# Substitutions at the interface of a minibinder and a barstar domain protein

The surface covered by the binder was largely helical and rich in aspartates, with a patch of aromatic and aliphatic side chains and a rim of loops. It belonged to a barstar (barnase inhibitor) domain-containing protein from Pseudomonadota. No binding measurements entered this work, and every structure and effect described was predicted.

Target sequence, possibly one domain of the protein: MKIAHPFRYEEELHNYHQKDAFVAVLPTGIATKSVLLEALASVLAFPAYFGSNWDALFDCLRDFSWMSEHDIVLIHPELPMLPESDLKIYLRLLRDSVLDWRPEEAHHFDVVFAKSEEETVERLLCDGW

Starting minibinder of 88 residues: MSLIERLGEEVYERLLARIDRFPSIEEVSARFRAEFLAAAAAAGLTHEQVFGDYENLTEQVRARRALYYRVRNLAIRLLREALERRAQ

Co-folded model of the target and the binder:
């Protein structure tokens, strides 16, 4: 039984608004790891040195030094259509990124999915526990 | 003080001494990682021993990696302050 829900789930994503936050919205139609990583780099404004792999993604999600906002929110209008093995890695990486920020640090990171996808996201996080 | 903390302090001091050469905090952040890896290698600590492979992290590597990011984030905060003083 899982005790933490690191992600937020919202019914209405197209009108999402959060005061004083940097809100990044992923495009729809993402079907590969490489397209996902490119989209993330674009919407989160990753520096040009971004290496386009999972470790590089985690490094950037724990950094945000190029951001002036304290609160950074990543919105998934739909789950990326990756193979399940990649999607599980991505979701774990996002969970770790959200939970690893401490209150005294410069930023706070939130991840948002559509409410309709909550069951799928939580199932994929639980696999391999 | 742990090895990661000592290496982080060492890199911080080197970058601070060169702070006038950086156009932005993004460039400082990128340099911190590169300088840290070079200092770690000189001290016999491999990339895998600090970062691991995200797909196959052990608890020991996870803890070491978490410490690295905390050390880096403190260093980057102080270096940002130095950059901002330069701009004054």
């Amino acid at each position: 039984m899982k005790i933490a829900h690191p992600f937020r789930y919202e019914e209405e994503l197209h009108n999402y608004h959060q005061k004083d936050a940097f809100v990044a919205v992923l495009p729809t139609g993402i079907a590969t790891k490489s397209v996902l990583l490119e989209a993330l780099a674009s919407v989160l404004a990753f520096p040009a040195y971004f290496g386009s792999n999972w470790d590089a993604l985690f490094d950037c999600l724990r950094d945000f030094s190029w951001m002036s906002e304290h609160d950074i929110v990543l919105i998934h209008p739909e789950l990326p259509m990756l193979p399940e093995s990649d999607l599980k890695i991505y979701l774990r990486l996002l969970r770790d990124s959200v939970l690893d920020w401490r209150p005294e640090e410069a930023h706070h990171f939130d991840v948002v999915f559509a409410k309709s996808e909550e069951e799928t996201v939580e199932r994929l996080l639980c696999d391999g526990w | 003080m742990s090895l990661i903390e000592r290496l982080g302090e060492e890199v911080y001091e080197r970058l601070l001494a060169r702070i006038d050469r950086f156009p932005s905090i993004e460039e400082v952040s990128a340099r911190f990682r590169a300088e840290f890896l070079a200092a770690a290698a000189a001290a016999g600590l491999t990339h895998e021993q600090v970062f691991g492979d995200y797909e196959n992290l052990t608890e020991q590597v996870r803890a070491r990696r978490a410490l690295y990011y905390r050390v880096r984030n403190l260093a980057i905060r102080l270096l940002r302050e130095a950059l901002e003083r330069r701009a004054q």

In the starting model, the binder's second helix offered S29 and R33 to target D63 and D59, respectively. A binder loop laid Y54 against target F58 and L93, and E55 against target I89. The binder's fourth helix supplied Y69 and several arginines that paired with target aspartates. Each candidate introduced several binder substitutions into the running best, initially the starting design, and was compared with it.

## The central surface around target D59

Modeling suggested that, upon E55->P + Y69->H + R70->E, the binder lost much of its affinity. No reliable complex emerged. Binder Y69 had rested against target F58, D59 and R62 while hydrogen bonding to D59. The shorter histidine may have fitted poorly, or proline may have distorted the binder's loop, but the effects could not be separated.

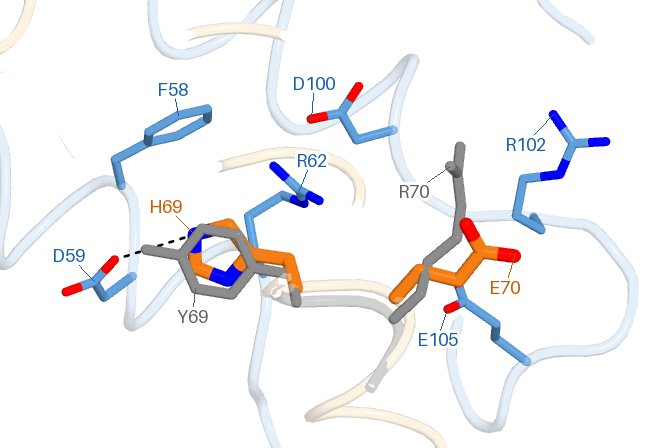
Y69->H + R70->E near target F58, D59, R62 and R102, with old side chains in gray, new ones in orange and target residues in blue. Here and below, any dashes link polar atoms that lie close in one sampled model; the text follows the consensus of the predictions, so the two can differ.

Under the Y54->V + Y69->D + R72->N variant, interaction with the target was predicted to be strongly disfavored. The binder could not be placed with confidence. It had given up both interface tyrosines and an arginine that formed salt bridges with target D59 and D63. The new aspartate would probably also have been repelled by target D59.

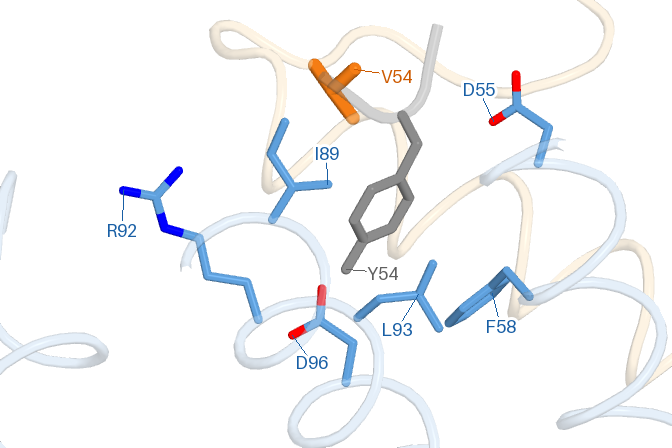
Y54->V, overlaid on the earlier pose, beside target F58, R92, L93 and D96.

Predicted binding strength for A30->H + Y69->N seemed level with the running best, which was kept. Histidine in the second helix lay against target Y49, as alanine had. Asparagine retained only the tyrosine's contact with target R62, while binder R65 gained a salt bridge to target D59. The tyrosine thus appeared replaceable in this combination, perhaps because the arginine compensated.

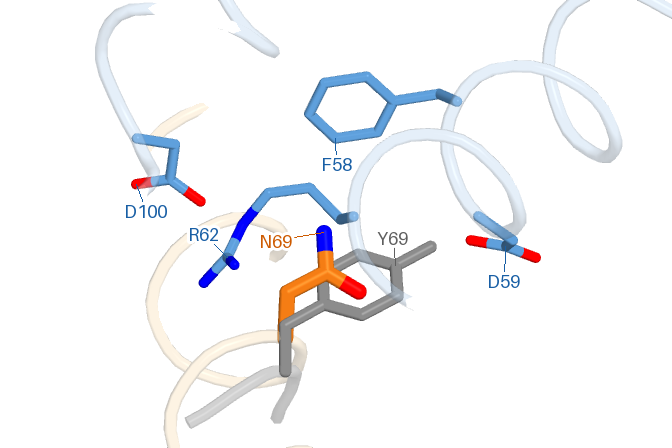
Y69->N with target F58, D59, R62 and D100.

## The hydrophobic patch and the region of target D63

Y54->F + T58->S + Y69->F was worth a look, because it severely impaired predicted binding. Its binding mode was unresolved. Phenylalanine lacks the hydroxyl through which binder Y54 could hydrogen bond to target D96 and the R92 backbone, and binder Y69 to target D59. Binder T58, in the loop, had made no lasting contact.

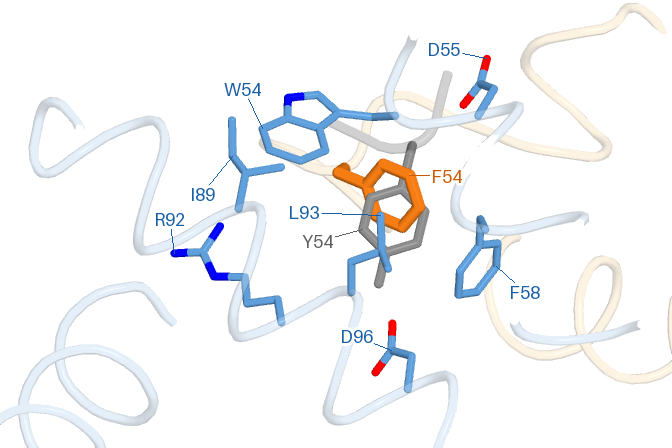
Y54->F among target W54, F58, R92, L93 and D96.

The thing to know about Y12->A + S29->K + Y54->F was that it greatly strengthened the modeled interaction, and this candidate became the running best. Lysine turned the serine's hydrogen bond with target D63 into a salt bridge and added a hydrogen bond to target S65. Phenylalanine gave up the tyrosine's polar contacts and settled among target W54, D55, F58, I89 and L93. Binder position 12, in the first helix, had no stable contact before or after. Charge pairing and fuller burial of the ring were both plausible contributors, though neither was tested alone.

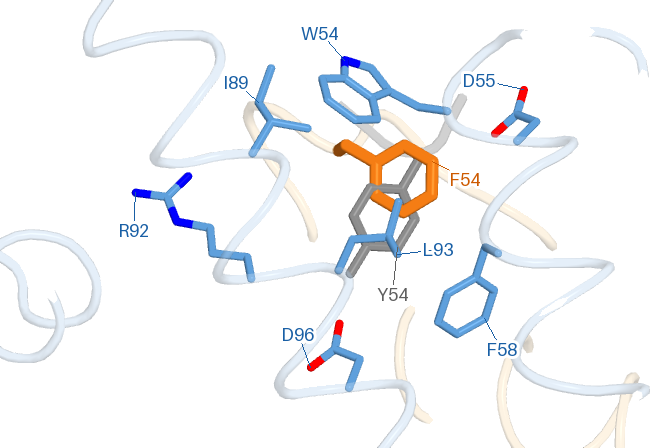
Y54->F with target W54, D55, F58, I89 and L93.

Modeling suggested that E26->D + R70->M + R80->N cost the binder much of its affinity. Binder E26 had touched target Y49, and binder R80 had hydrogen bonded to target S65. Binder R70 had lain along target R102 and E105, close to the like charges of target R62 and R102. Methionine removed that charge conflict, but without a dependable structure the loss could not be traced.

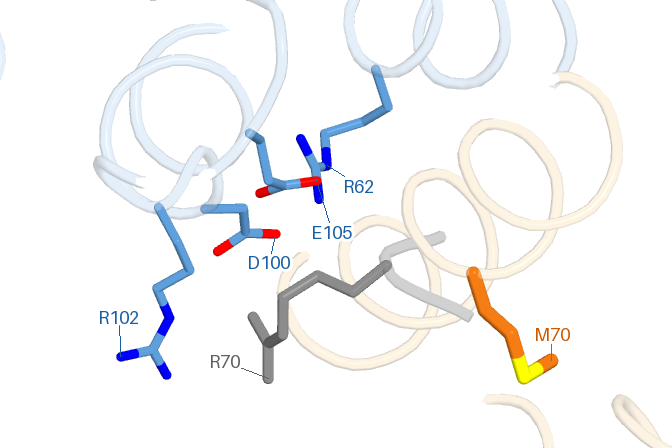
R70->M, superimposed on the earlier pose, near target R62, R102 and E105.

With F54->R + E55->D + R80->H, the computed interaction was heavily disfavored. Arginine still reached target W54 and I89 but lost the ring's contacts with target D55, F58 and L93. The shorter aspartate no longer engaged target I89 or R92, and histidine lost the hydrogen bond to target S65. A charged group probably suited the mostly nonpolar patch poorly, although every substitution here removed contacts.

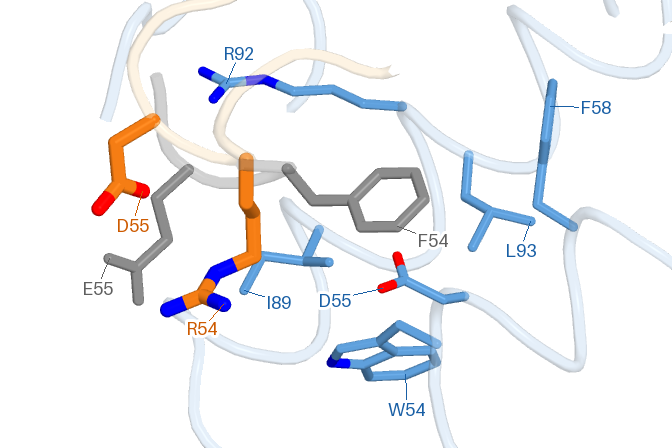
F54->R + E55->D beside target W54, F58, I89, R92 and L93.

## The rim at target Y49 and the binder's fourth helix

Predicted binding strength for E26->Q + V50->I seemed higher than for the running best, and both substitutions were carried forward. Glutamine leaned on target Y49 as glutamate had, and binder position 50, in the third helix, remained without a persistent contact. Binder R72 moved its salt bridge from target D63 to D59 and gained a hydrogen bond to the backbone of target R62. Removing a negative charge near an acidic surface may have helped, but contacts at the substituted positions did not explain the gain.

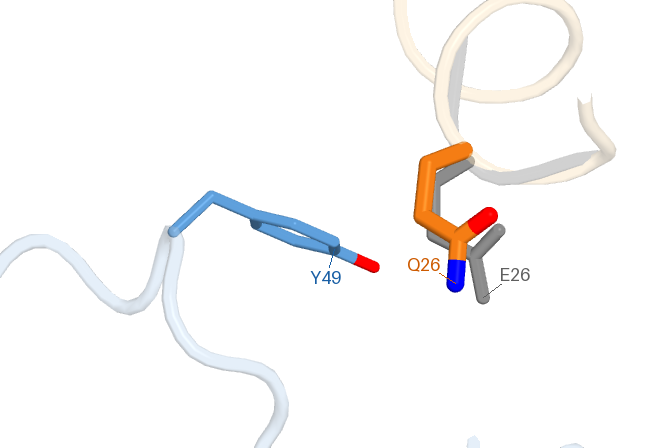
E26->Q next to target Y49.

R65->Y + R72->Q deserved a look, because it sharply reduced predicted binding. No trustworthy arrangement of the chains was found. Binder R65 had rested on target F58 and paired with target D96, while binder R72 had paired with target D59. Neutral replacements cannot form salt bridges, so the fourth helix probably lost much of its electrostatic hold.

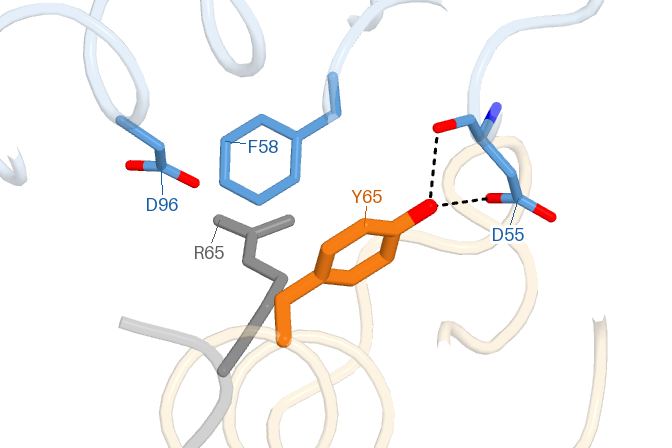
R65->Y with target D55, F58 and D96.

## The binder's loop and the target helix from I89 to D100

The main point about E55->T + R72->L was that it greatly weakened the modeled interaction. Threonine left target I89 and only grazed target R92 and W129. Leucine kept none of the arginine's contacts with target D59, R62 and D63, and the adjacent binder N73 lost its hydrogen bond to target E105. A nonpolar side chain seemed ill suited to this charged site, though the loop change may have shared the blame.

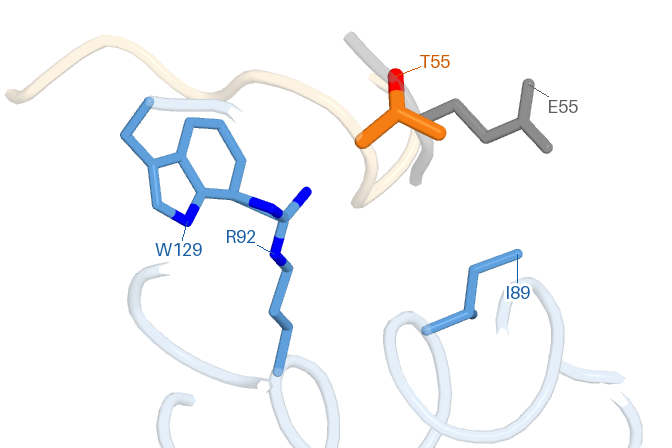
E55->T near target I89, R92 and W129.

Modeling suggested that, upon E55->S + A66->R, the binder lost affinity. Serine exchanged the contact with target I89 for a hydrogen bond from its own backbone to target R92. The new arginine in the fourth helix added a salt bridge to target D100, which alanine had simply touched. Meanwhile, binder R72 switched back from target D59 to D63 and released the backbone of target R62. The added polar contacts apparently did not offset what was lost.

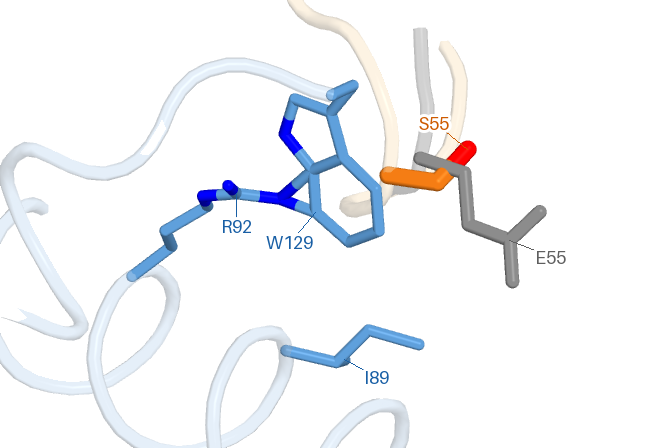
E55->S with target I89, R92 and W129.

Under the F54->E + L57->V variant, interaction was expected to be strongly disfavored. The position of the binder was uncertain. Its L57 had only brushed target D96, whereas its F54 had nestled among target W54, D55, I89 and L93. The likelier cause was therefore the glutamate, which would bring a carboxylate beside nonpolar side chains and an aspartate.

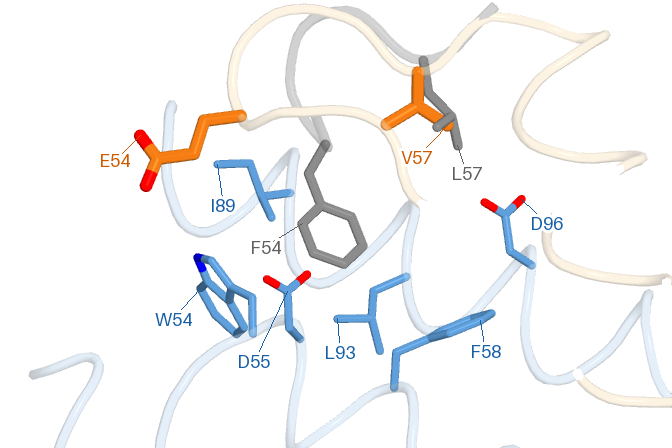
F54->E + L57->V, overlaid on the earlier pose, among target W54, D55, I89, L93 and D96.

## The binder's second helix opposite target Y49 and D63

Computed binding strength for K29->E + A66->E + R72->D seemed far lower than for the running best. No convincing complex was obtained. Binder K29 and R72 had paired with target D63 and D59, respectively, and binder A66 had sat against target D100. Each substitution thus aimed an acid at an aspartate, making repulsion a reasonable explanation.

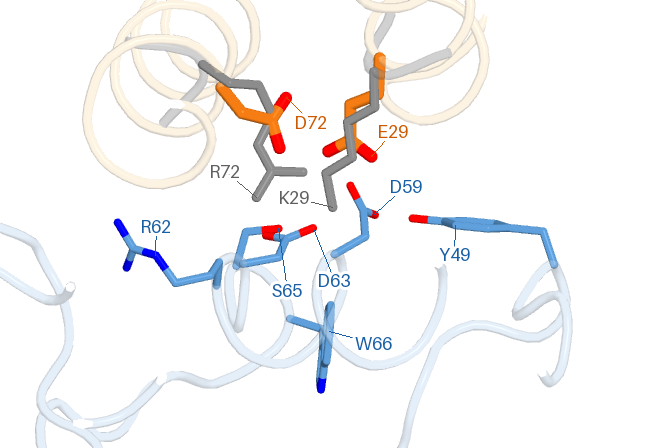
K29->E + R72->D, superimposed on the earlier pose, near target D59, R62, D63 and S65.

Q26->E + K29->S merited attention, because it badly impaired predicted binding. Both substitutions restored starting residues. Glutamate stayed against target Y49, but serine lost the lysine's links to target D63 and S65 and merely skimmed Y49. Binder R72 also lost its hydrogen bond to the backbone of target R62. Since an earlier running best had accommodated binder E26, removal of the lysine was probably the larger cost.

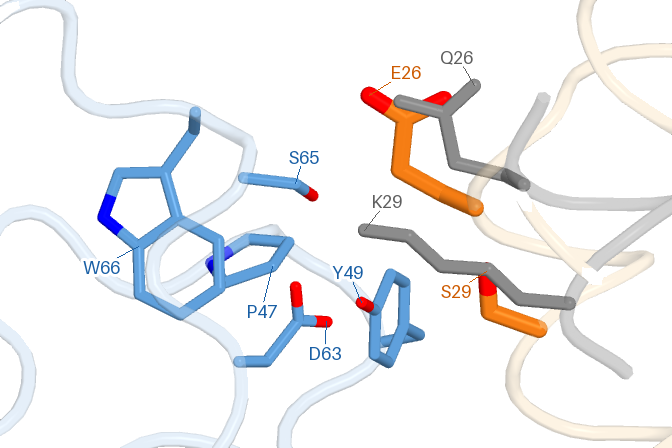
Q26->E + K29->S beside target Y49, D63 and S65.

The thing to know about Q26->M + K29->R + R70->E was that it weakened the predicted interaction by a wide margin. Methionine touched target P47 as well as Y49. Arginine lost the lysine's hydrogen bond to target S65 but formed one with target Y49 and paired with both target D59 and D63. Glutamate replaced the like-charge approach to target R102 with a salt bridge, while binder A66 left target D100. These largely attractive contacts did not explain the outcome.

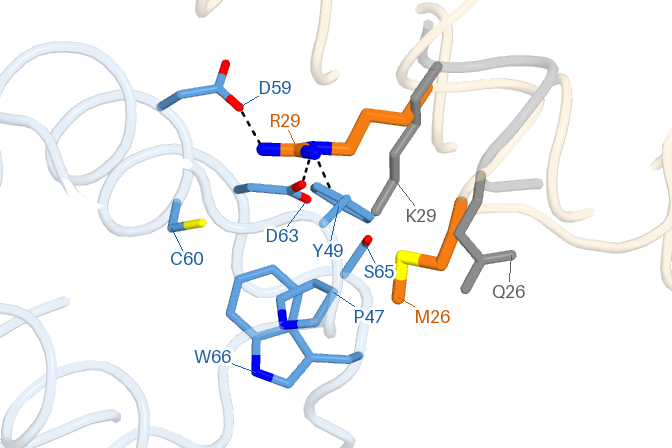
Q26->M + K29->R with target P47, Y49, D59, D63 and S65.

## The aromatic contacts and the acids at target D96 and D100

Modeling suggested that affinity fell upon Q26->E + F54->Y + A66->R. Glutamate added a hydrogen bond to target Y49, tyrosine kept the ring's neighbors and hydrogen bonded to target D55, and arginine paired with target D100. As in the previous candidate containing A66->R, binder R72 traded its links to target D59 and the R62 backbone for a salt bridge with target D63. The recurrence hinted that arginine at binder position 66 disturbed contacts farther along the helix.

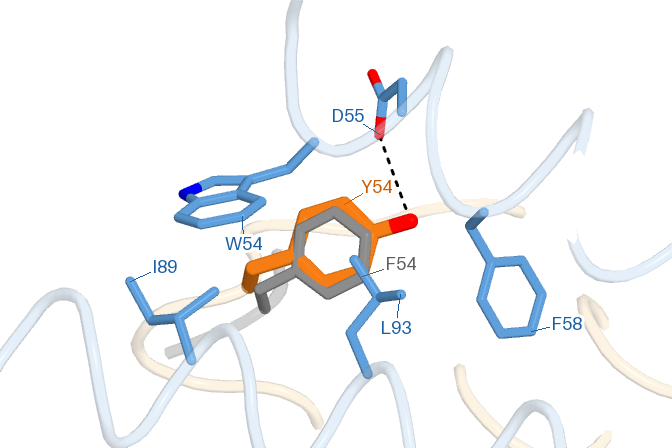
F54->Y among target W54, D55, I89 and L93.

With F54->P + Y69->F, the modeled interaction was greatly disfavored. The chains adopted no well-supported arrangement. Proline could hardly have covered target W54, I89 and L93 as the phenyl ring had, and it may have reshaped the binder's loop. The other substitution removed the hydroxyl available to target D59.

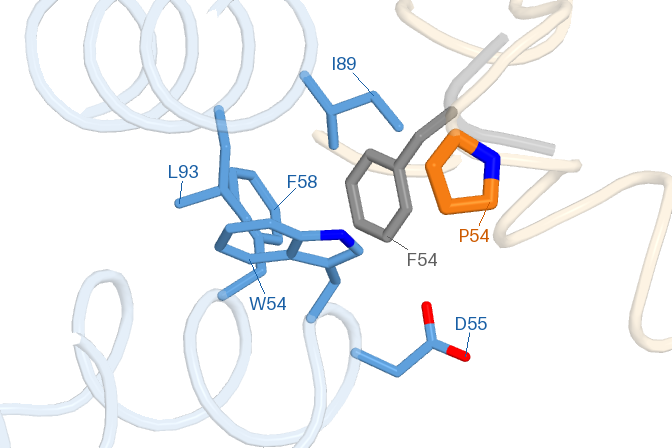
F54->P, overlaid on the earlier pose, near target W54, F58, I89 and L93.

Predicted binding strength for K29->S + Y69->F seemed much lower than for the running best. Serine hydrogen bonded to target D63 but lacked the lysine's salt bridge and its reach to target S65. Phenylalanine remained against target F58, D59 and R62 without the hydrogen bond to D59. Either loss could have mattered, as each substitution had also appeared in other poorly ranked candidates.

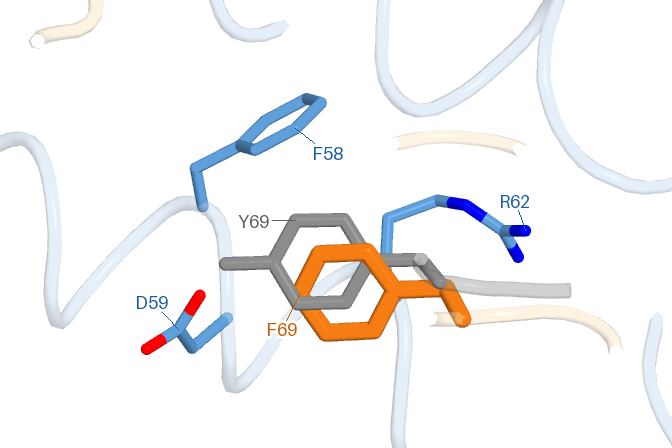
Y69->F with target F58, D59 and R62.

E55->N + R62->E + R70->V was worth examining, because it severely impaired computed binding. The bound geometry remained undetermined. Binder R62, although near target R95, had formed salt bridges with target D96 and D100, and a glutamate there would probably have been repelled by both acids. The contacts of binder E55 with target I89, and of binder R70 with target R102 and E105, may also have suffered.

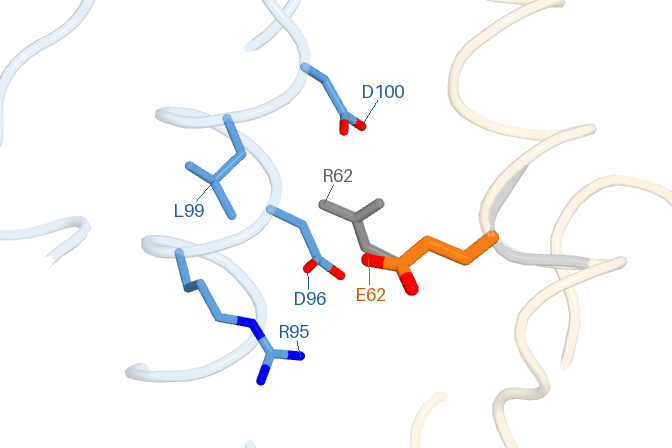
R62->E, superimposed on the earlier pose, beside target R95, D96, L99 and D100.

## The interface as a whole

The best design overall carried Y12->A + E26->Q + S29->K + V50->I + Y54->F. It was predicted to bind far better than the starting design, and its interface was modeled with confidence.

Final sequence: MSLIERLGEEVAERLLARIDRFPSIQEVKARFRAEFLAAAAAAGLTHEQIFGDFENLTEQVRARRALYYRVRNLAIRLLREALERRAQ

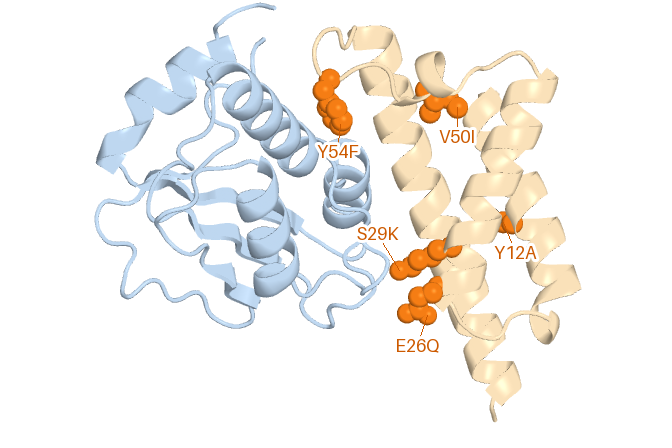
The whole final complex, with the target in pale blue, the binder in pale orange and side chains that differ from the start as orange spheres.

The predictions favored a binder that met the target's aspartates with positive charge and its hydrophobic patch with a nonpolar ring. In the second helix, this meant lysine at binder position 29, reaching target D63 and S65, supported by binder R33 at target D59 and a neutral binder Q26 against target Y49. In the loop, it meant binder F54 among target W54, I89 and L93, with binder E55 alongside. In the fourth helix, binder R62 and R65 served the acidic stretch at target D96 and D100, binder R72 held target D59, and binder N73 hydrogen bonded to target E105 and the R62 backbone. Binder position 69 accommodated tyrosine or, in one combination, asparagine, both able to hydrogen bond.

The predictions disfavored candidates with acids facing the target's aspartates, with charged or small residues at binder position 54, with phenylalanine at 69, or with any tested replacement of binder K29, E55 or R72. Additional salt bridges from binder positions 66 and 70 were no guarantee of improvement. Because substitutions were always made together, these preferences were inferred from combinations and not established for single residues.